Interviewer: The target is UPF0235 protein KKY_3248 from Devosiaceae, possibly one domain of it: MTGPTFYTLLADGARVGLRVTPNADANRIEGARIRADGACLLAVRVCAPPDKGAANTAVIALLAKALSLPKSALTLASGQTSRTKVILVRGEPGPLFSALESLAAR

The starting nanobody, numbered sequentially along its chain, is: EVQLVESGGGLVQTGDSLRLSCAASGSDVSGYAMAWFRQAPGKQRELVARVNLLGYTIYADFAKVRFTISRDTAKQTVYLQMSSLRPEDTAVYYCAVTIDFTLYWGQGTQVTVSS

Predicted structure:
Amino acid sequence: MTGPTFYTLLADGARVGLRVTPNADANRIEGARIRADGACLLAVRVCAPPDKGAANTAVIALLAKALSLPKSALTLASGQTSRTKVILVRGEPGPLFSALESLAAR
Amino acid sequence: EVQLVESGGGLVQTGDSLRLSCAASGSDVSGYAMAWFRQAPGKQRELVARVNLLGYTIYADFAKVRFTISRDTAKQTVYLQMSSLRPEDTAVYYCAVTIDFTLYWGQGTQVTVSS
């Protein structure tokens, strides 16, 4: 439950690591996962297909809603064509810490 | 590559206090959360406490009152102050850090609390 962290907290935000499953049955954040290679990522499912950036748009919308932030506070930092993505989130670190920890538990 | 070395474990009596230390080397860990986990024989490894670069902490329920995590970023070291120790706290205690989403562990230090 309270395990390794899928994010790095910064003074003005956070870097968040995601593992994304596109073409899923629902848009859902499924909590933190440790992969076989030791990577600690937030598991995310989106209905959108992977092509033309639709999945990336859906991921940003889902995460922004979960963090109670506008989409403009979130930027795809890496993984444009990869299921392993890094999102840069701008925001106050205290509220972000609380919100991100609540996502880990799902 | 980062290396984590725990120290401070040992055999103590119920009610004693003990301070564990974990020194990091090989990489600068000041920007990442560091944590203590423990594993008793036959049980799953469980989080004890975690502290991030800004000082925010998470504690397991069993640790909230009796244990305190802290860090000294200049020394690249994280501490676990344990008080009012009980036999149930007997375990190998592991230091951990997540760097760029990769989890690194120390080798662990044994804490044994006798009745």

Designer: All structures and binding effects here are computed, and none is measured.

Interviewer: If G31R and T57D were the only differences from the starting design, would predicted binding remain the same?

Designer: No, it would increase, so this becomes the running best. Before and after, binder position 31 in CDR1 only grazes target T8, and 57 in CDR2 grazes target F97. Elsewhere, binder F37 gains target P4 while binder T98 loses target T5. These contacts don't explain the gain.

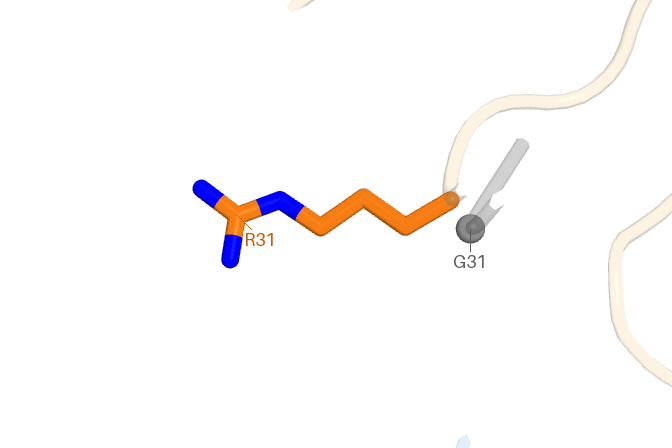
G31R, with no target residue near enough to draw; close-ups show old side chains gray, new ones orange and target residues blue. These views use one predicted model apiece and draw its polar contacts as dashes; the discussion ignores those that don't recur across predictions.

Interviewer: Do L53G, Y56F and T102R improve predicted affinity?

Designer: Yes, and all three carry forward. In CDR3, threonine 102 hardly reaches the target, whereas arginine forms a salt bridge with target D37 and hydrogen-bonds to its backbone. In CDR2, F56 loses tyrosine's hydrogen bond to target G94 but still rests against L9, P93, G94 and F97. Binder position 53 has no steady contact either way. The new charge pair plausibly helps, though its effect isn't isolated.

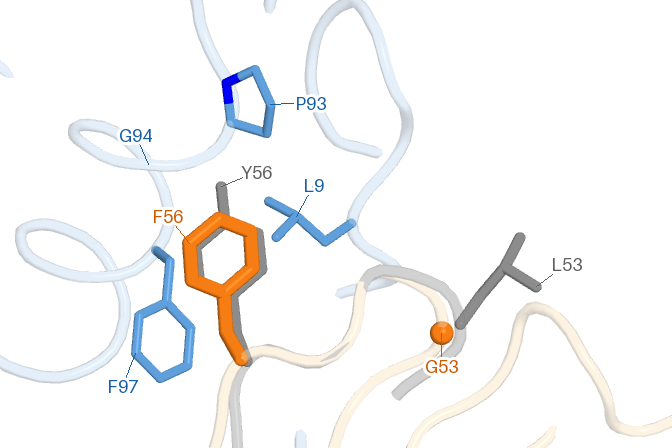
Y56F and L53G, with target L9, P93, G94 and F97.

Interviewer: Tell me whether the Y32N, F56W, D100L variant gains or loses predicted affinity.

Designer: It loses heavily, and no reliable pose emerges. In the running best, binder Y32 lies against target T8, F56 covers the nonpolar patch around target F97, and D100 has no lasting contact. Shrinking one contacting ring while enlarging another may spoil the fit.

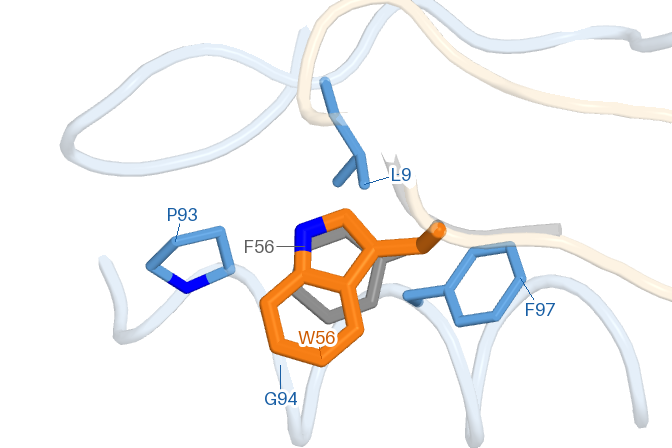
F56W, with target L9, P93, G94 and F97.

Interviewer: With R50W, F101N and R102S, would you expect a stronger or weaker binder?

Designer: Much weaker, with no dependable placement. Binder R50 in CDR2 and R102 lose the charges that pair with target E101 and D37. Binder F101 normally nestles among target F6, Y7, R15, V16, G17, L41 and V86, with a backbone hydrogen bond to C40. Small, polar asparagine probably suits that largely hydrophobic site poorly.

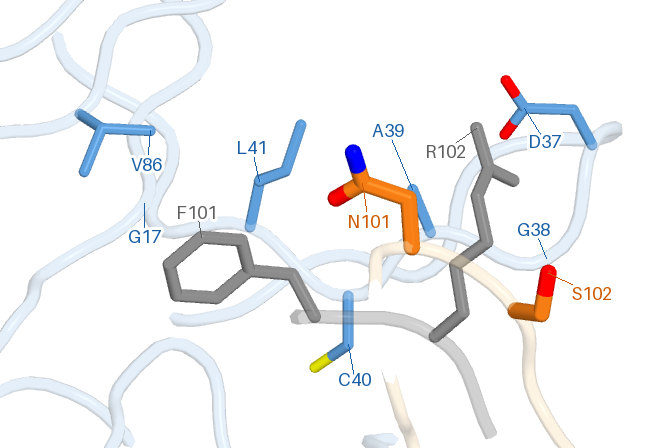
F101N and R102S laid onto the earlier pose, with target residues including D37, C40, L41 and V86.

Interviewer: If L54E, F56D and D57T were the only differences from the running best, would computed binding hold steady?

Designer: No, it would fall sharply, leaving the pose uncertain. Binder L54 touches target L9, L10 and P93, next to the patch under F56, while position 57 is peripheral. Placing two carboxylates against nonpolar surface would likely cost them water without supplying charged partners.

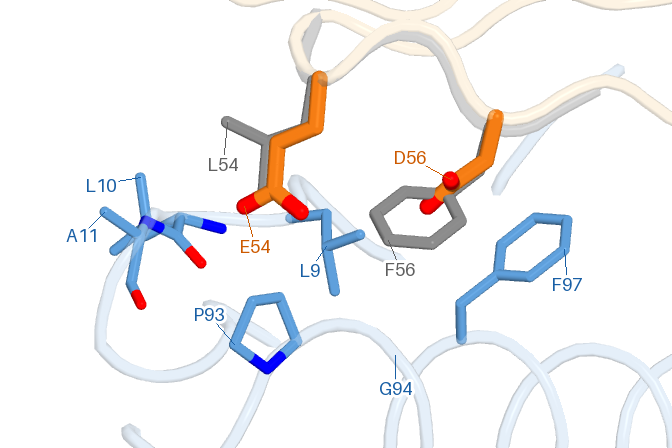
F56D and L54E laid onto the earlier pose, with target L9, L10, P93 and F97.

Interviewer: Could you say whether F56I, F101L and L103Y improve predicted affinity?

Designer: No, it drops steeply, and no convincing complex forms. Binder L103 in CDR3 only brushes target I34 and G38 in the running best, but F56 and F101 both pack extensively. Their replacements remain hydrophobic, which suggests that size and flat shape may matter too.

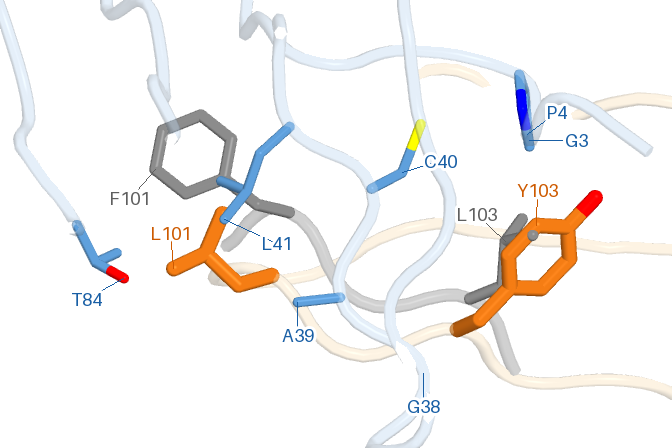
F101L and L103Y laid onto the earlier pose, with target residues including P4, G38, C40 and L41.

Interviewer: Does F101P gain or lose affinity in the predictions?

Designer: It loses a great deal, with no trustworthy pose. This single substitution shows how much depends on binder position 101. Proline cannot reach as far among the target's strand residues as phenylalanine. It also constrains the backbone and lacks an amide hydrogen, which may disrupt pairing with target C40.

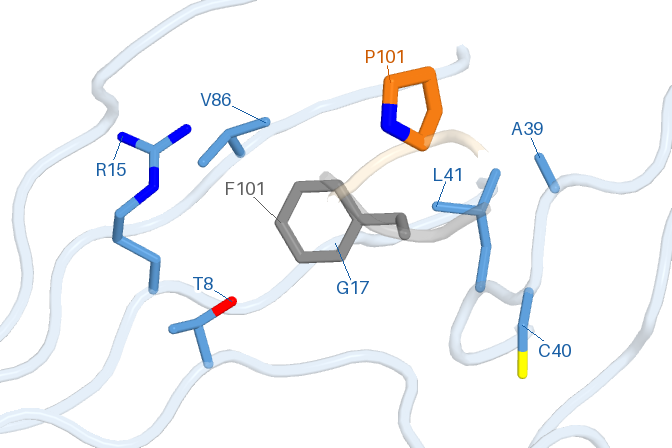
F101P laid onto the earlier pose, with target residues including R15, G17, C40, L41 and V86.

Interviewer: Would L54D, F56L and T98N make a stronger or weaker predicted binder?

Designer: Far weaker, and its position is unresolved. Binder T98 in CDR3 ordinarily sits against target T5, and asparagine changes its shape. My main suspicion falls on CDR2, where a charge replaces the leucine beside target L9 and P93 and the neighbouring ring disappears.

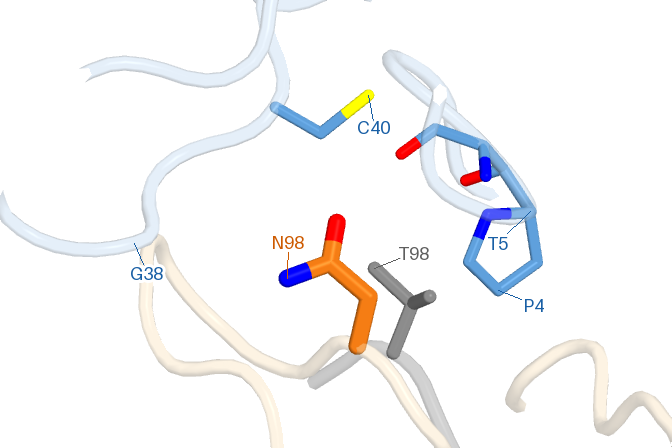
T98N laid onto the earlier pose, with target P4, T5, G38 and C40.

Interviewer: If only Y32N and F56I were changed, would modelled binding stay the same?

Designer: No, it would decrease greatly. Binder N32 gives up tyrosine's contact with target T8. I56 keeps target F97 but loses L9, P93 and G94, so isoleucine seems too small to span the patch. The binder's framework also loses target M1, and its T98 loses T5.

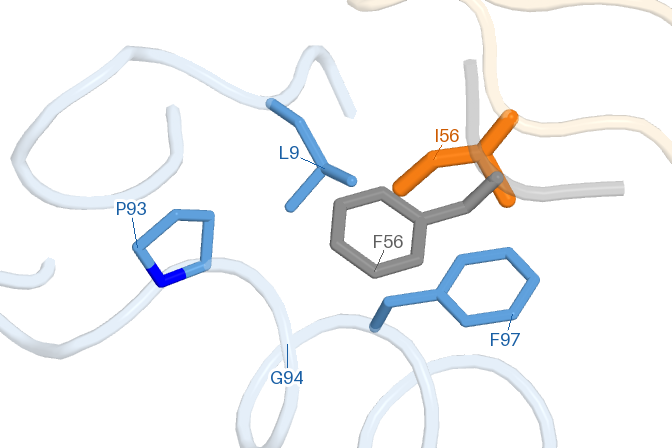
F56I, with target L9, P93, G94 and F97.

Interviewer: Does D57T improve computed affinity?

Designer: Yes, and it joins the running best. Either residue merely skims target F97, so contacts offer no explanation. Since restoring the starting threonine helps here, the first design's gain may have come from G31R, though the surrounding sequence has changed.

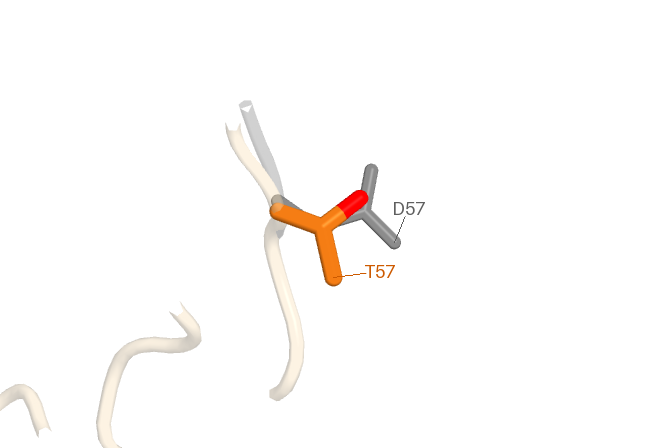
D57T, with no target residue near enough to draw.

Interviewer: Tell me whether predicted affinity rises or falls with F56N, I58Y and L103M.

Designer: It falls a long way, with no credible pose. In the running best, binder I58 in CDR2 meets target F97 and E101, while L103 contacts target P4 and makes a backbone hydrogen bond with G38. A polar residue at 56 and a bulkier one at 58 could both disturb packing on the target's helix.

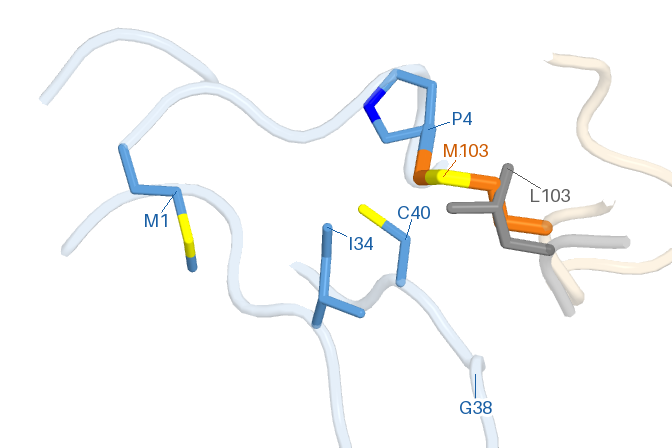
L103M, with target M1, P4, I34, G38 and C40.

Interviewer: Would you expect N52V, T57I and L103D to bind more strongly or more weakly?

Designer: Much more weakly, and the binder finds no settled position. Binder N52 in CDR2 only just reaches target L9 and F97, and T57 is similarly marginal. Aspartate at 103 is the likeliest culprit, putting charge where leucine lay against target P4, but the design doesn't separate the three.

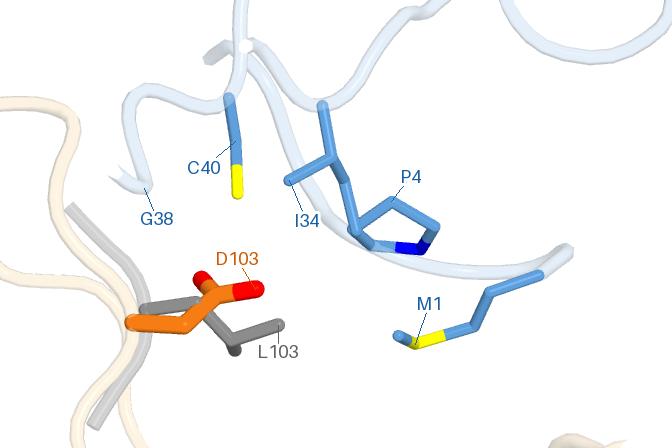
L103D laid onto the earlier pose, with target M1, P4, I34, G38 and C40.

Interviewer: If R50Y, F56W and T57Q were the only differences, would predicted binding be unchanged?

Designer: No, it would decrease markedly. Binder W56 keeps the same partners as phenylalanine, and Q57 has no steady contact. Y50 packs against target G3, P4 and F97 and hydrogen-bonds to E101, but arginine's salt bridge to E101, hydrogen bond to G3 and contact with T5 are gone. Binder I58 also loses target E101. The new packing apparently fails to compensate.

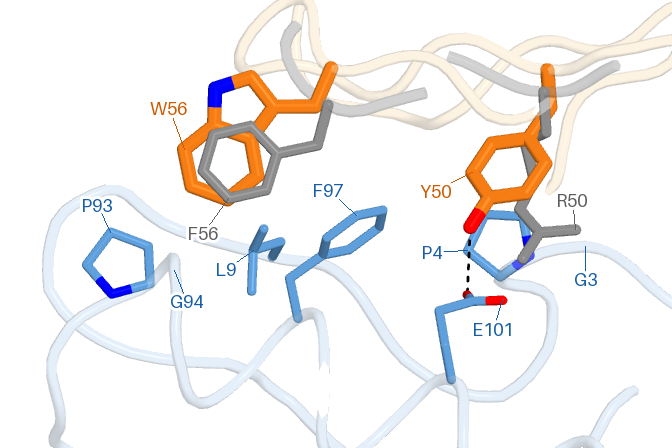
R50Y and F56W, with target residues including G3, P4, F97 and E101.

Interviewer: Can you tell me whether Y32F, A33T and L54S improve modelled affinity?

Designer: No, it drops substantially. Binder F32 holds only a faint contact with target T8, and position 33 remains marginal to target T5. Serine 54 just grazes target L9, abandoning leucine's contacts with L10 and P93. That lost hydrophobic cover is a plausible cause, and framework contacts with target M1 also vanish.

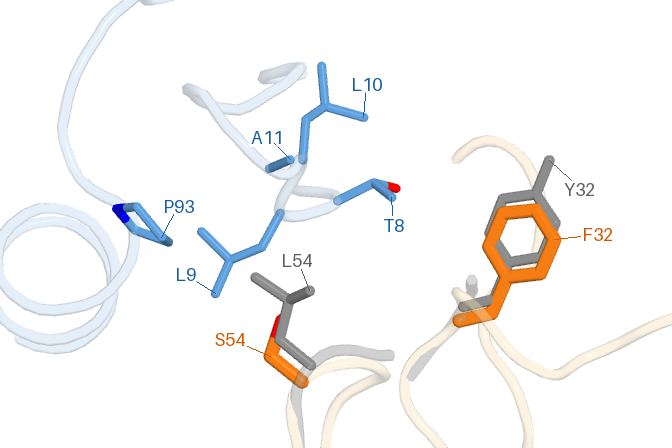
L54S and Y32F, with target T8, L9, L10, A11 and P93.

Interviewer: Is the R50A, F56H, I58L variant predicted to gain or lose affinity?

Designer: It loses badly, with no clear binding arrangement. Alanine cannot reproduce binder R50's polar links to target G3 and E101. Histidine offers a smaller, more polar ring to the patch around target F97, and leucine shifts the branching beside it. Any of these could contribute.

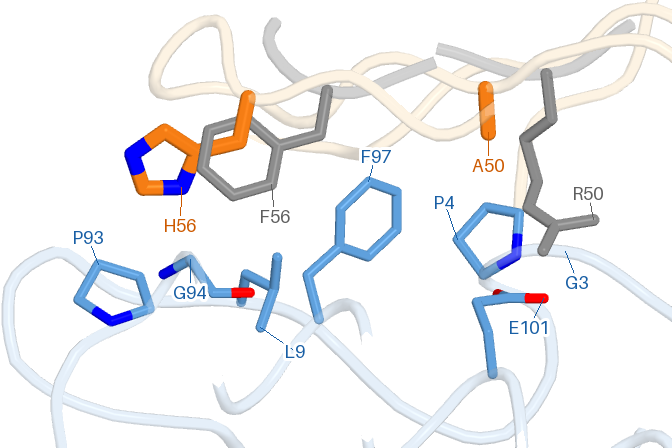
F56H and R50A, with target residues including G3, P93, F97 and E101.

Interviewer: With R31L, N52I and L103F, would you call the predicted binder stronger or weaker?

Designer: Stronger, and all three carry forward. Binder R31 sat near the like-charged target R15; leucine removes that possible repulsion and lightly touches T8 and L9. I52 packs against target L9 and F97, which asparagine scarcely reached. F103 covers target G3 as well as P4, although the backbone bond to G38 is lost, as is binder R50's salt bridge. Better nonpolar packing and less repulsion may outweigh those losses.

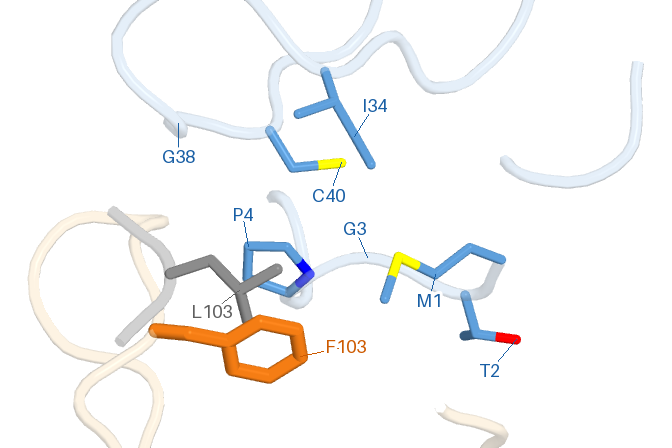
L103F, with target residues including G3, P4, I34 and G38.

Interviewer: If F101L, R102T and F103I were the only differences from the running best, would predicted binding remain the same?

Designer: No, it would plunge, and no firm pose remains. These substitutions shrink binder F101 in its hydrophobic site, remove R102's charge beside target D37 and take F103's ring off target G3 and P4. Together they probably loosen CDR3's hold.

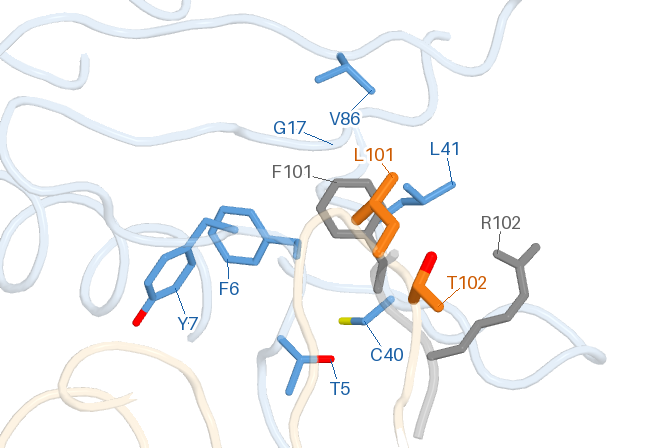
F101L and R102T, with target residues including F6, G17, C40, L41 and V86.

Interviewer: Which design is best overall?

Designer: The one that adds R31L, N52I and L103F. It has a confidently modelled interface and is predicted to bind far better than the start. Its sequence is: EVQLVESGGGLVQTGDSLRLSCAASGSDVSLYAMAWFRQAPGKQRELVARVIGLGFTIYADFAKVRFTISRDTAKQTVYLQMSSLRPEDTAVYYCAVTIDFRFYWGQGTQVTVSS

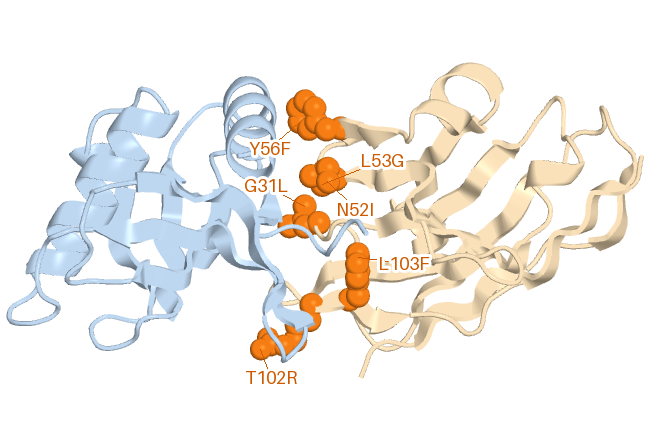
The final complex, with the target pale blue, the binder pale orange and side chains that differ from the start as orange spheres.

Interviewer: What does this target want from a binder?

Designer: The predictions favor two hydrophobic anchors. In CDR3, binder F101 sits among target F6, V16, G17, L41 and V86 and pairs its backbone with C40. It is flanked by a positive R102 for target D37 and an aromatic F103 for G3 and P4.

In CDR2, they favor nonpolar I52, L54, F56 and I58 across target L9, L10 and the helix carrying P93 and F97. Binder R50 supplies a hydrogen bond to target G3, though its salt bridge appears dispensable. Threonine is preferred to aspartate at binder position 57.

They argue against proline at binder position 101, smaller or polar residues at either anchor, acids on the hydrophobic patches and perhaps positive charge near target R15. Most of these preferences are inferred from grouped substitutions, as only F101P and D57T appear alone.